# Mutating an antibody Fv against a BrnT family toxin

The target is a BrnT family toxin from Betaproteobacteria.

Target sequence: MAAALEWDSAVIWPDTRRQYGEPRMAAIGYIGLRLYYVVFVDRAESRRVISLRKANQREVKRYAEA

Starting Fv, with VH and VL each numbered sequentially: VH: QVQLQQSGAELVRPGTSVKVSCKASGYTFTSYFMQWIKQRPGQGLEWIGVIFPGYGLTDYNANFKGKATLTADKSSSIVYMQLSSLTSDDSAVYFCARDADLKEGFIEYWGQGTTLTVSS VL: DVVMTQTPLSLPVSLGDQASISCSSSQSVVLRGGETALHWYLQKPGQSPKLLIYKLSNRASGVPDRFSGSGSGTYFTLKISRVEAEDLGVYFCSQDSQSPDTFGGGTKLEIK

Every structure and binding outcome here comes from prediction, and none has been measured.

## 1. VH p.Gly105Pro

This CDR-H3 mutation leaves predicted binding about the same. The glycine backbone hydrogen-bonds to target Lys54, whereas proline rests against target Arg34. Elsewhere, VH Asp59 loses its salt bridge to target Arg53, and contacts around target Arg34 are reshuffled. The gains and losses seem to cancel, so the starting design remains the baseline.

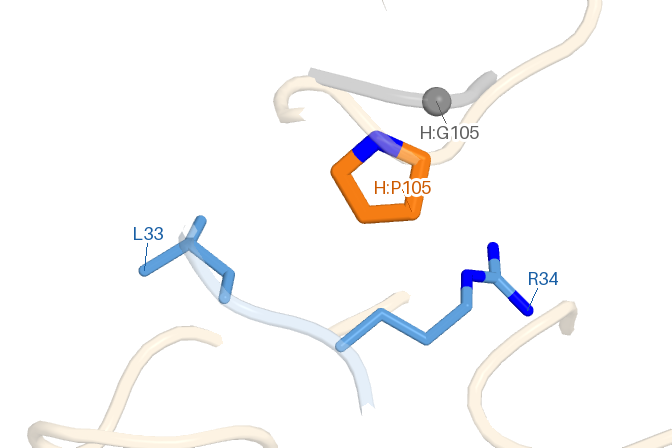
VH p.Gly105Pro with target Leu33 and Arg34, showing the old residue in gray, the new in orange and the target's in blue. Only one of the repeated predictions is pictured each time, with dashes for its possible hydrogen bonds; the discussion ignores those that don't recur across predictions.

## 2. VL p.Arg32Ser

Serine at this CDR-L1 position is predicted to impair binding. The arginine forms a salt bridge with target Glu6, lies against Tyr30 and Leu33, and hydrogen-bonds to the Gly32 backbone. Serine probably lacks the reach and charge to replace it, though the variant cannot be reliably placed on the target.

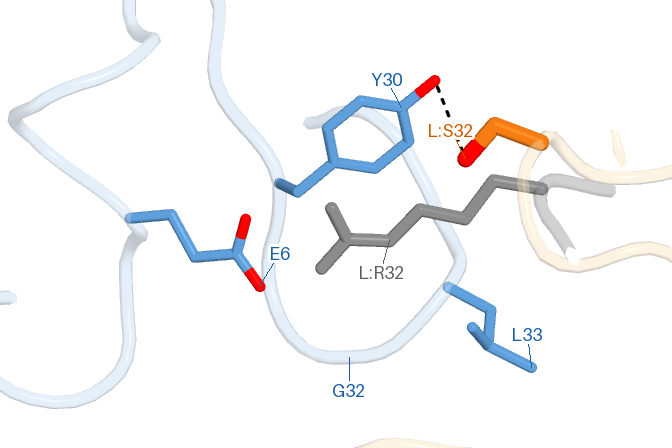
VL p.Arg32Ser with target Glu6, Tyr30, Gly32 and Leu33.

## 3. VL p.Arg32Ile

With isoleucine here, the modelled interaction gets much weaker. A hydrophobic residue might suit target Tyr30 and Leu33, but it cannot pair with Glu6 or offer a side-chain hydrogen bond to Gly32. The binding arrangement is again uncertain, but nonpolar bulk appears to be no substitute for arginine.

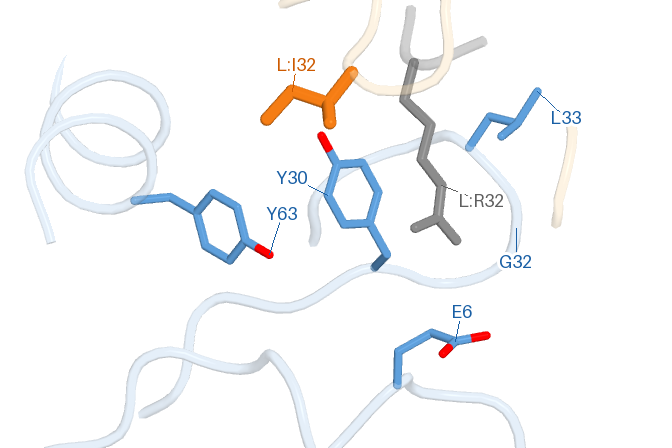
VL p.Arg32Ile with target Glu6, Tyr30, Gly32, Leu33 and Tyr63.

## 4. VL p.Ser99Arg

This CDR-L3 mutation is strongly disfavored by the calculation. Serine sits against target Lys54 and Asn56, with a backbone-to-backbone hydrogen bond to Ala55. The variant yields no trustworthy complex, but arginine could crowd this close approach or repel target Lys54.

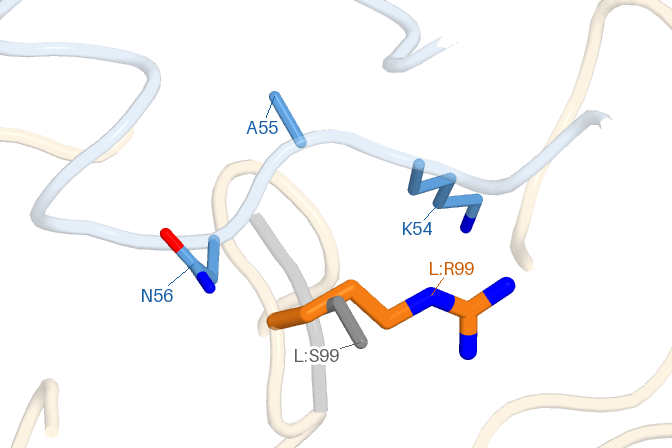
VL p.Ser99Arg with target Lys54, Ala55 and Asn56.

## 5. VH p.Leu102Ser

Shortening this CDR-H3 residue is expected to hurt. Leucine makes a hydrophobic contact with target Met1, which a small polar side chain would probably give up. Where serine would actually sit is unresolved.

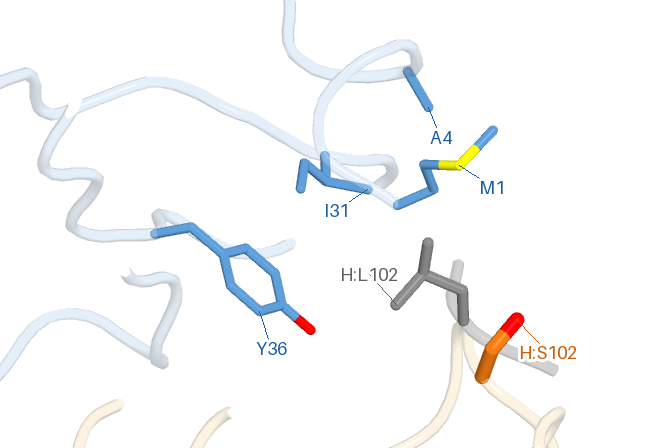
VH p.Leu102Ser with target Met1, Ala4, Ile31 and Tyr36.

## 6. VH p.Gly105Arg

The calculation shows no clear preference between arginine and glycine here. In place of glycine's backbone bond to target Lys54, arginine touches target Arg34 and hydrogen-bonds to Tyr36. It also brings positive charge near target Lys54, and VH Phe33 trades target Tyr36 and Leu52 for Met1. These costs may offset the new contacts, and glycine stays.

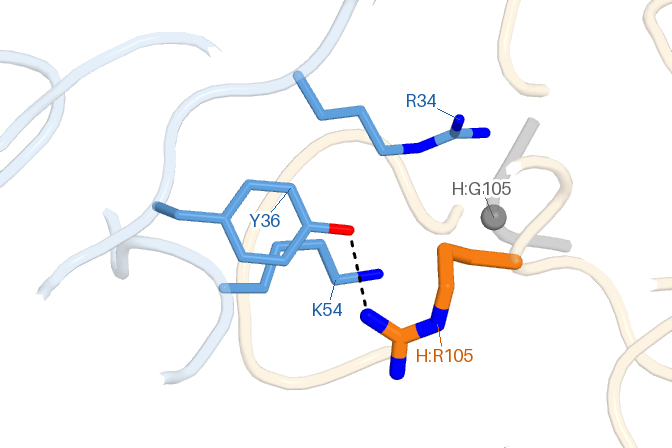
VH p.Gly105Arg with target Arg34, Tyr36 and Lys54.

## 7. VH p.Asp59Leu

Leucine at this CDR-H2 position is predicted to impair binding severely. Aspartate lies against target Arg53 and forms a salt bridge with it. Variant 1 lost that bridge without a net penalty, so the trouble may be putting a greasy side chain beside a charged one. With no dependable model of the complex, this remains a guess.

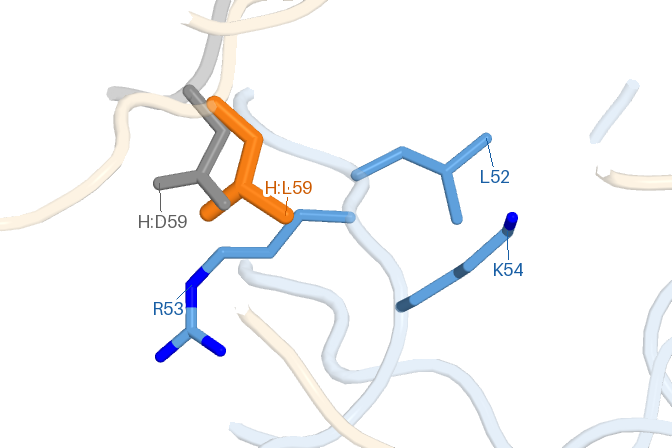
VH p.Asp59Leu laid onto the earlier design's pose, with target Leu52, Arg53 and Lys54.

## 8. VH p.Tyr55Met

The modelled interaction gets stronger with this CDR-H2 mutation, which enters the baseline. Tyrosine touches target Met1, while methionine reaches both Met1 and the strand residue Val49. A flexible nonpolar chain may fit this hydrophobic patch better than a rigid ring.

Elsewhere, VH Lys103 gains a backbone hydrogen bond with target Leu33, and VL Asp96 gains one to target Lys54. The losses include the salt bridge from VH Asp59 and the contact of VH Phe33 with target Leu52.

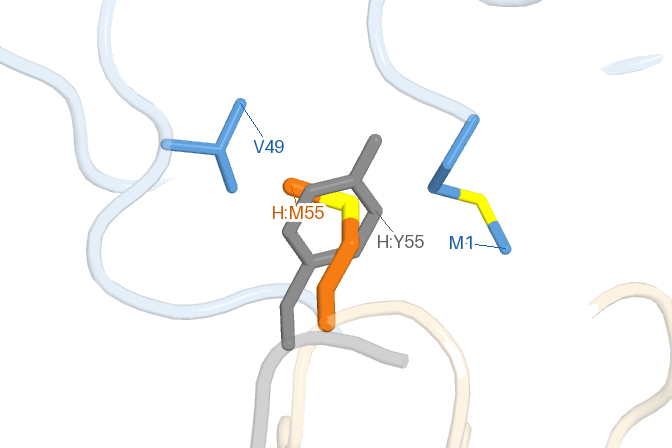
VH p.Tyr55Met with target Met1 and Val49.

## 9. VL p.Arg32Gly

Glycine is expected to hurt badly. In the current baseline, arginine has all its earlier contacts plus a backbone hydrogen bond with target Leu33. Removing the side chain rules out the salt bridge to target Glu6 and may loosen the loop. No reliable placement emerges, but as with serine and isoleucine, the result suggests that arginine's length and charge matter.

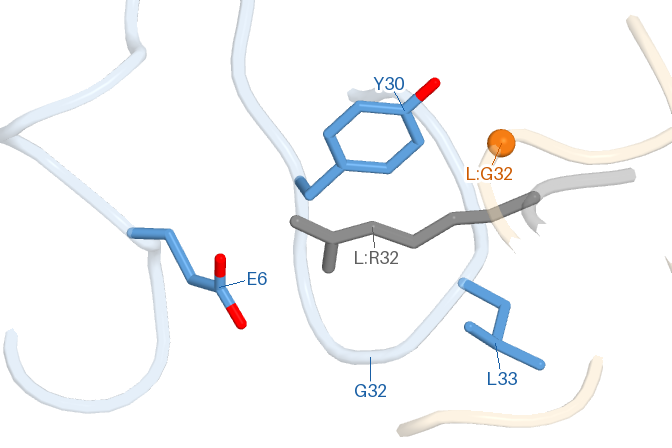
VL p.Arg32Gly with target Glu6, Tyr30, Gly32 and Leu33.

## 10. VH p.Phe33Val

The calculation disfavors valine at this CDR-H1 position. Phenylalanine rests against target Tyr36, whereas valine only grazes target Met1. VH Phe52 picks up a contact with target Leu52, which apparently does not make up for the missing ring.

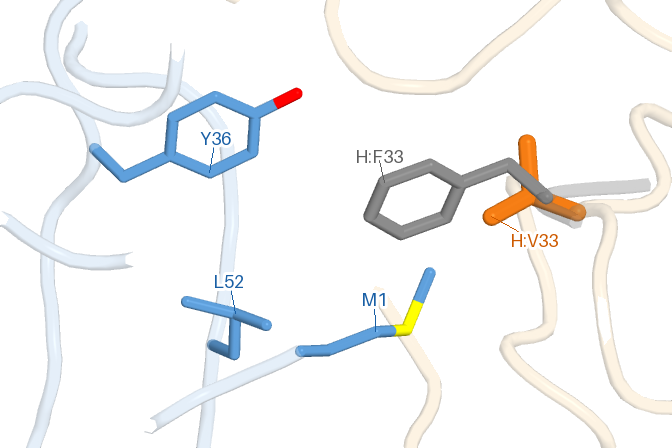
VH p.Phe33Val with target Met1, Tyr36 and Leu52.

## 11. VL p.Ser99Arg

On the baseline carrying VH Met55, this mutation is again predicted to impair binding greatly. Serine still touches target Lys54 and shares a backbone hydrogen bond with Ala55. The arginine variant's position on the target remains uncertain, but the repeated result fits a local problem of size or charge.

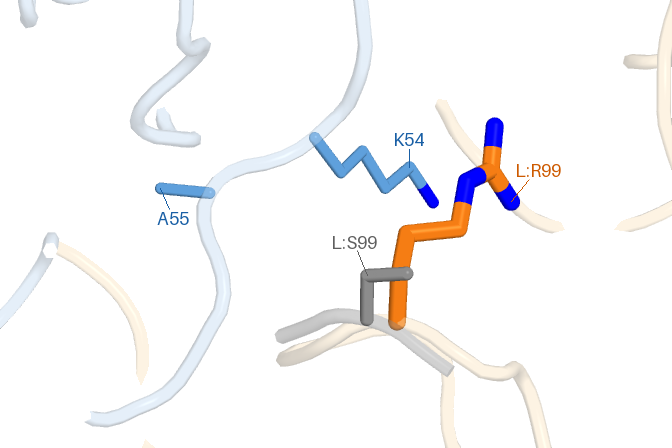
VL p.Ser99Arg with target Lys54 and Ala55.

## 12. VL p.Gln27Tyr

Tyrosine at this CDR-L1 position makes the modelled interaction weaker. Glutamine hydrogen-bonds to the helix residue Gln57 of the target, which tyrosine merely brushes. VH Lys103 and VL Arg32 also lose their backbone bonds with target Leu33, and VH Phe33 leaves target Tyr36. The amide may help hold the wider interface in position.

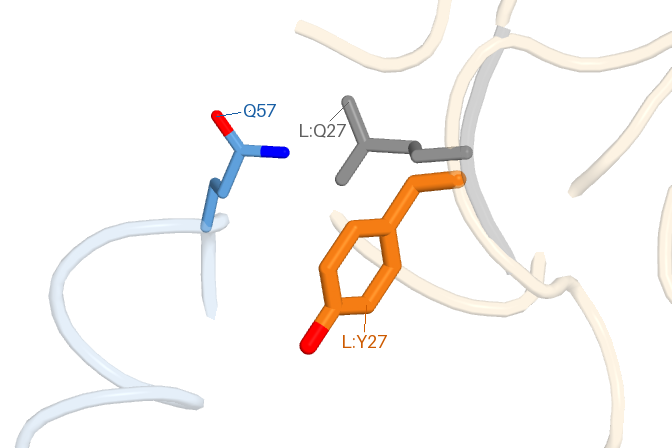
VL p.Gln27Tyr with target Gln57.

## 13. VL p.Ser99Thr

Threonine is expected neither to help nor to hurt much. It preserves serine's contact with target Lys54 and the backbone bond with Ala55, and it also touches Asn56. The site seems to accept small, neutral side chains, but the baseline keeps serine.

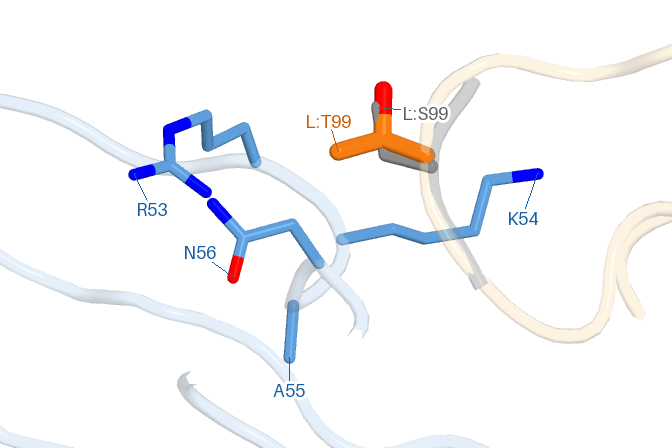
VL p.Ser99Thr with target Arg53, Lys54, Ala55 and Asn56.

## 14. VH p.Leu57Asn

This CDR-H2 mutation is predicted to improve binding and is carried forward. Leucine lies against target Ser51 and Leu52. Asparagine stays against Ser51 and hydrogen-bonds both to it and to the Leu52 backbone, so its amide plausibly satisfies polar groups on this strand that leucine cannot.

Nearby, VH Phe33 and Phe52 gain contact with target Leu52, and VH Phe33 also reaches Arg53. VL Asp96 and Gln98 lose hydrogen bonds to target Lys54 and Gln57, respectively.

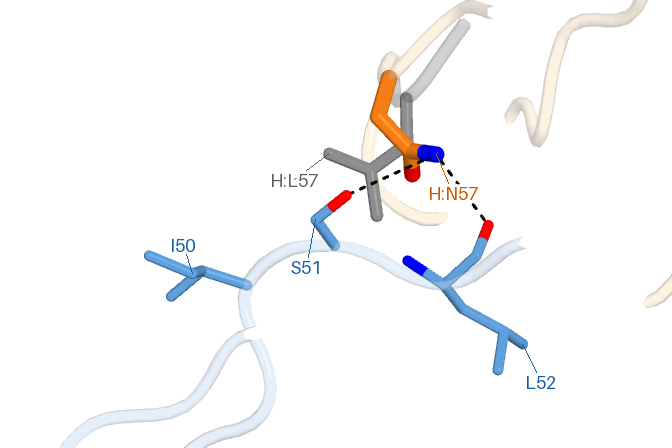
VH p.Leu57Asn with target Ile50, Ser51 and Leu52, the old binder laid onto the new pose.

## 15. VH p.Phe106Ala

Alanine at this CDR-H3 position is heavily disfavored by the calculation. Direct contacts explain little, since phenylalanine only skims target Arg34 and Lys54, and alanine still skims Arg34. The main losses lie elsewhere: VH Asn57's hydrogen bond to target Ser51, VH Asp99's salt bridge to target Lys54, and VH Leu102's contact with target Leu52. The ring may therefore support the shape of the binding loops.

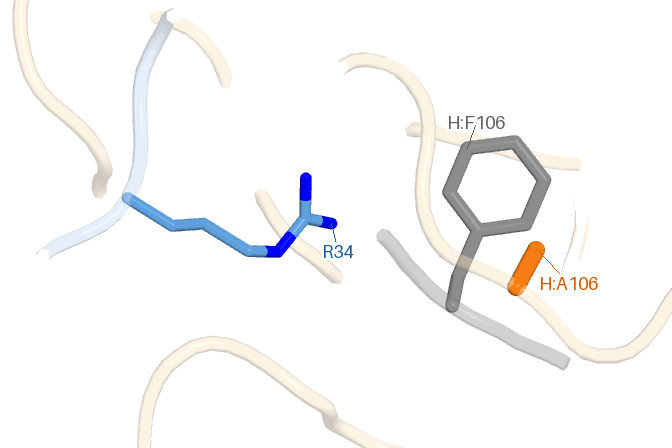
VH p.Phe106Ala with target Arg34.

## 16. VL p.Gln98Pro

Proline in CDR-L3 is expected to help, and it joins the baseline. Glutamine touches target Gln57 but no longer hydrogen-bonds to its backbone. Proline nestles against both Asn56 and Gln57, while neighboring VL Ser99 gives up its contact with target Asn56. The contact change is small, so some of the benefit may come from stiffening the loop.

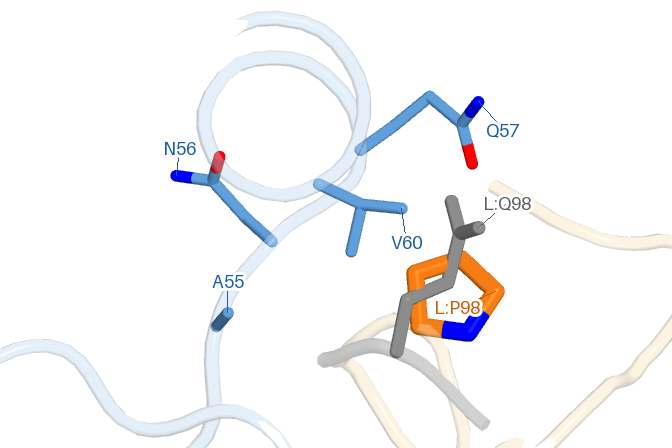
VL p.Gln98Pro with target Ala55, Asn56, Gln57 and Val60.

## The final design and what the target wants

The best design combines VH p.Tyr55Met, VH p.Leu57Asn and VL p.Gln98Pro. Its interface is confidently modelled, and its predicted binding is far better than that of the starting Fv.

Final sequence: VH: QVQLQQSGAELVRPGTSVKVSCKASGYTFTSYFMQWIKQRPGQGLEWIGVIFPGMGNTDYNANFKGKATLTADKSSSIVYMQLSSLTSDDSAVYFCARDADLKEGFIEYWGQGTTLTVSS VL: DVVMTQTPLSLPVSLGDQASISCSSSQSVVLRGGETALHWYLQKPGQSPKLLIYKLSNRASGVPDRFSGSGSGTYFTLKISRVEAEDLGVYFCSQDSPSPDTFGGGTKLEIK

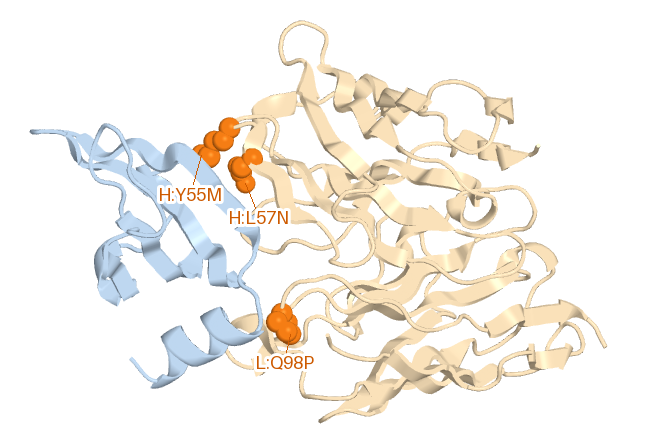
The whole final complex, with the target pale blue, the binder pale orange and the side chains that differ from the start as orange spheres.

Over the target's hydrophobic surface around Met1, Tyr36, Val49 and Leu52, the predictions favor substantial nonpolar side chains: flexible methionine at VH 55, phenylalanine at VH 33 and leucine at VH 102. At the adjoining target Ser51 and Leu52 backbone, they favor a hydrogen-bonding asparagine at VH 57.

Charged target residues are best met with opposite charges in these models. VL Arg32 pairs with target Glu6 while gripping the stretch from Tyr30 to Leu33, and VH Asp59 sits beside target Arg53. VH Asp99, VL Asp96 and VL Asp101 form salt bridges with target Lys54, although these acidic positions were not varied.

Near target Ala55 to Gln57, the calculation prefers glutamine at VL 27, proline at VL 98 and a small neutral residue at VL 99. VH 105 tolerates proline or arginine without predicted gain.

The predictions argue against replacing VL Arg32, putting arginine at VL 99 or tyrosine at VL 27, and making VH 59 hydrophobic. They also disfavor shrinking VH Phe33, Leu102 or Phe106, even though Phe106 hardly meets the target.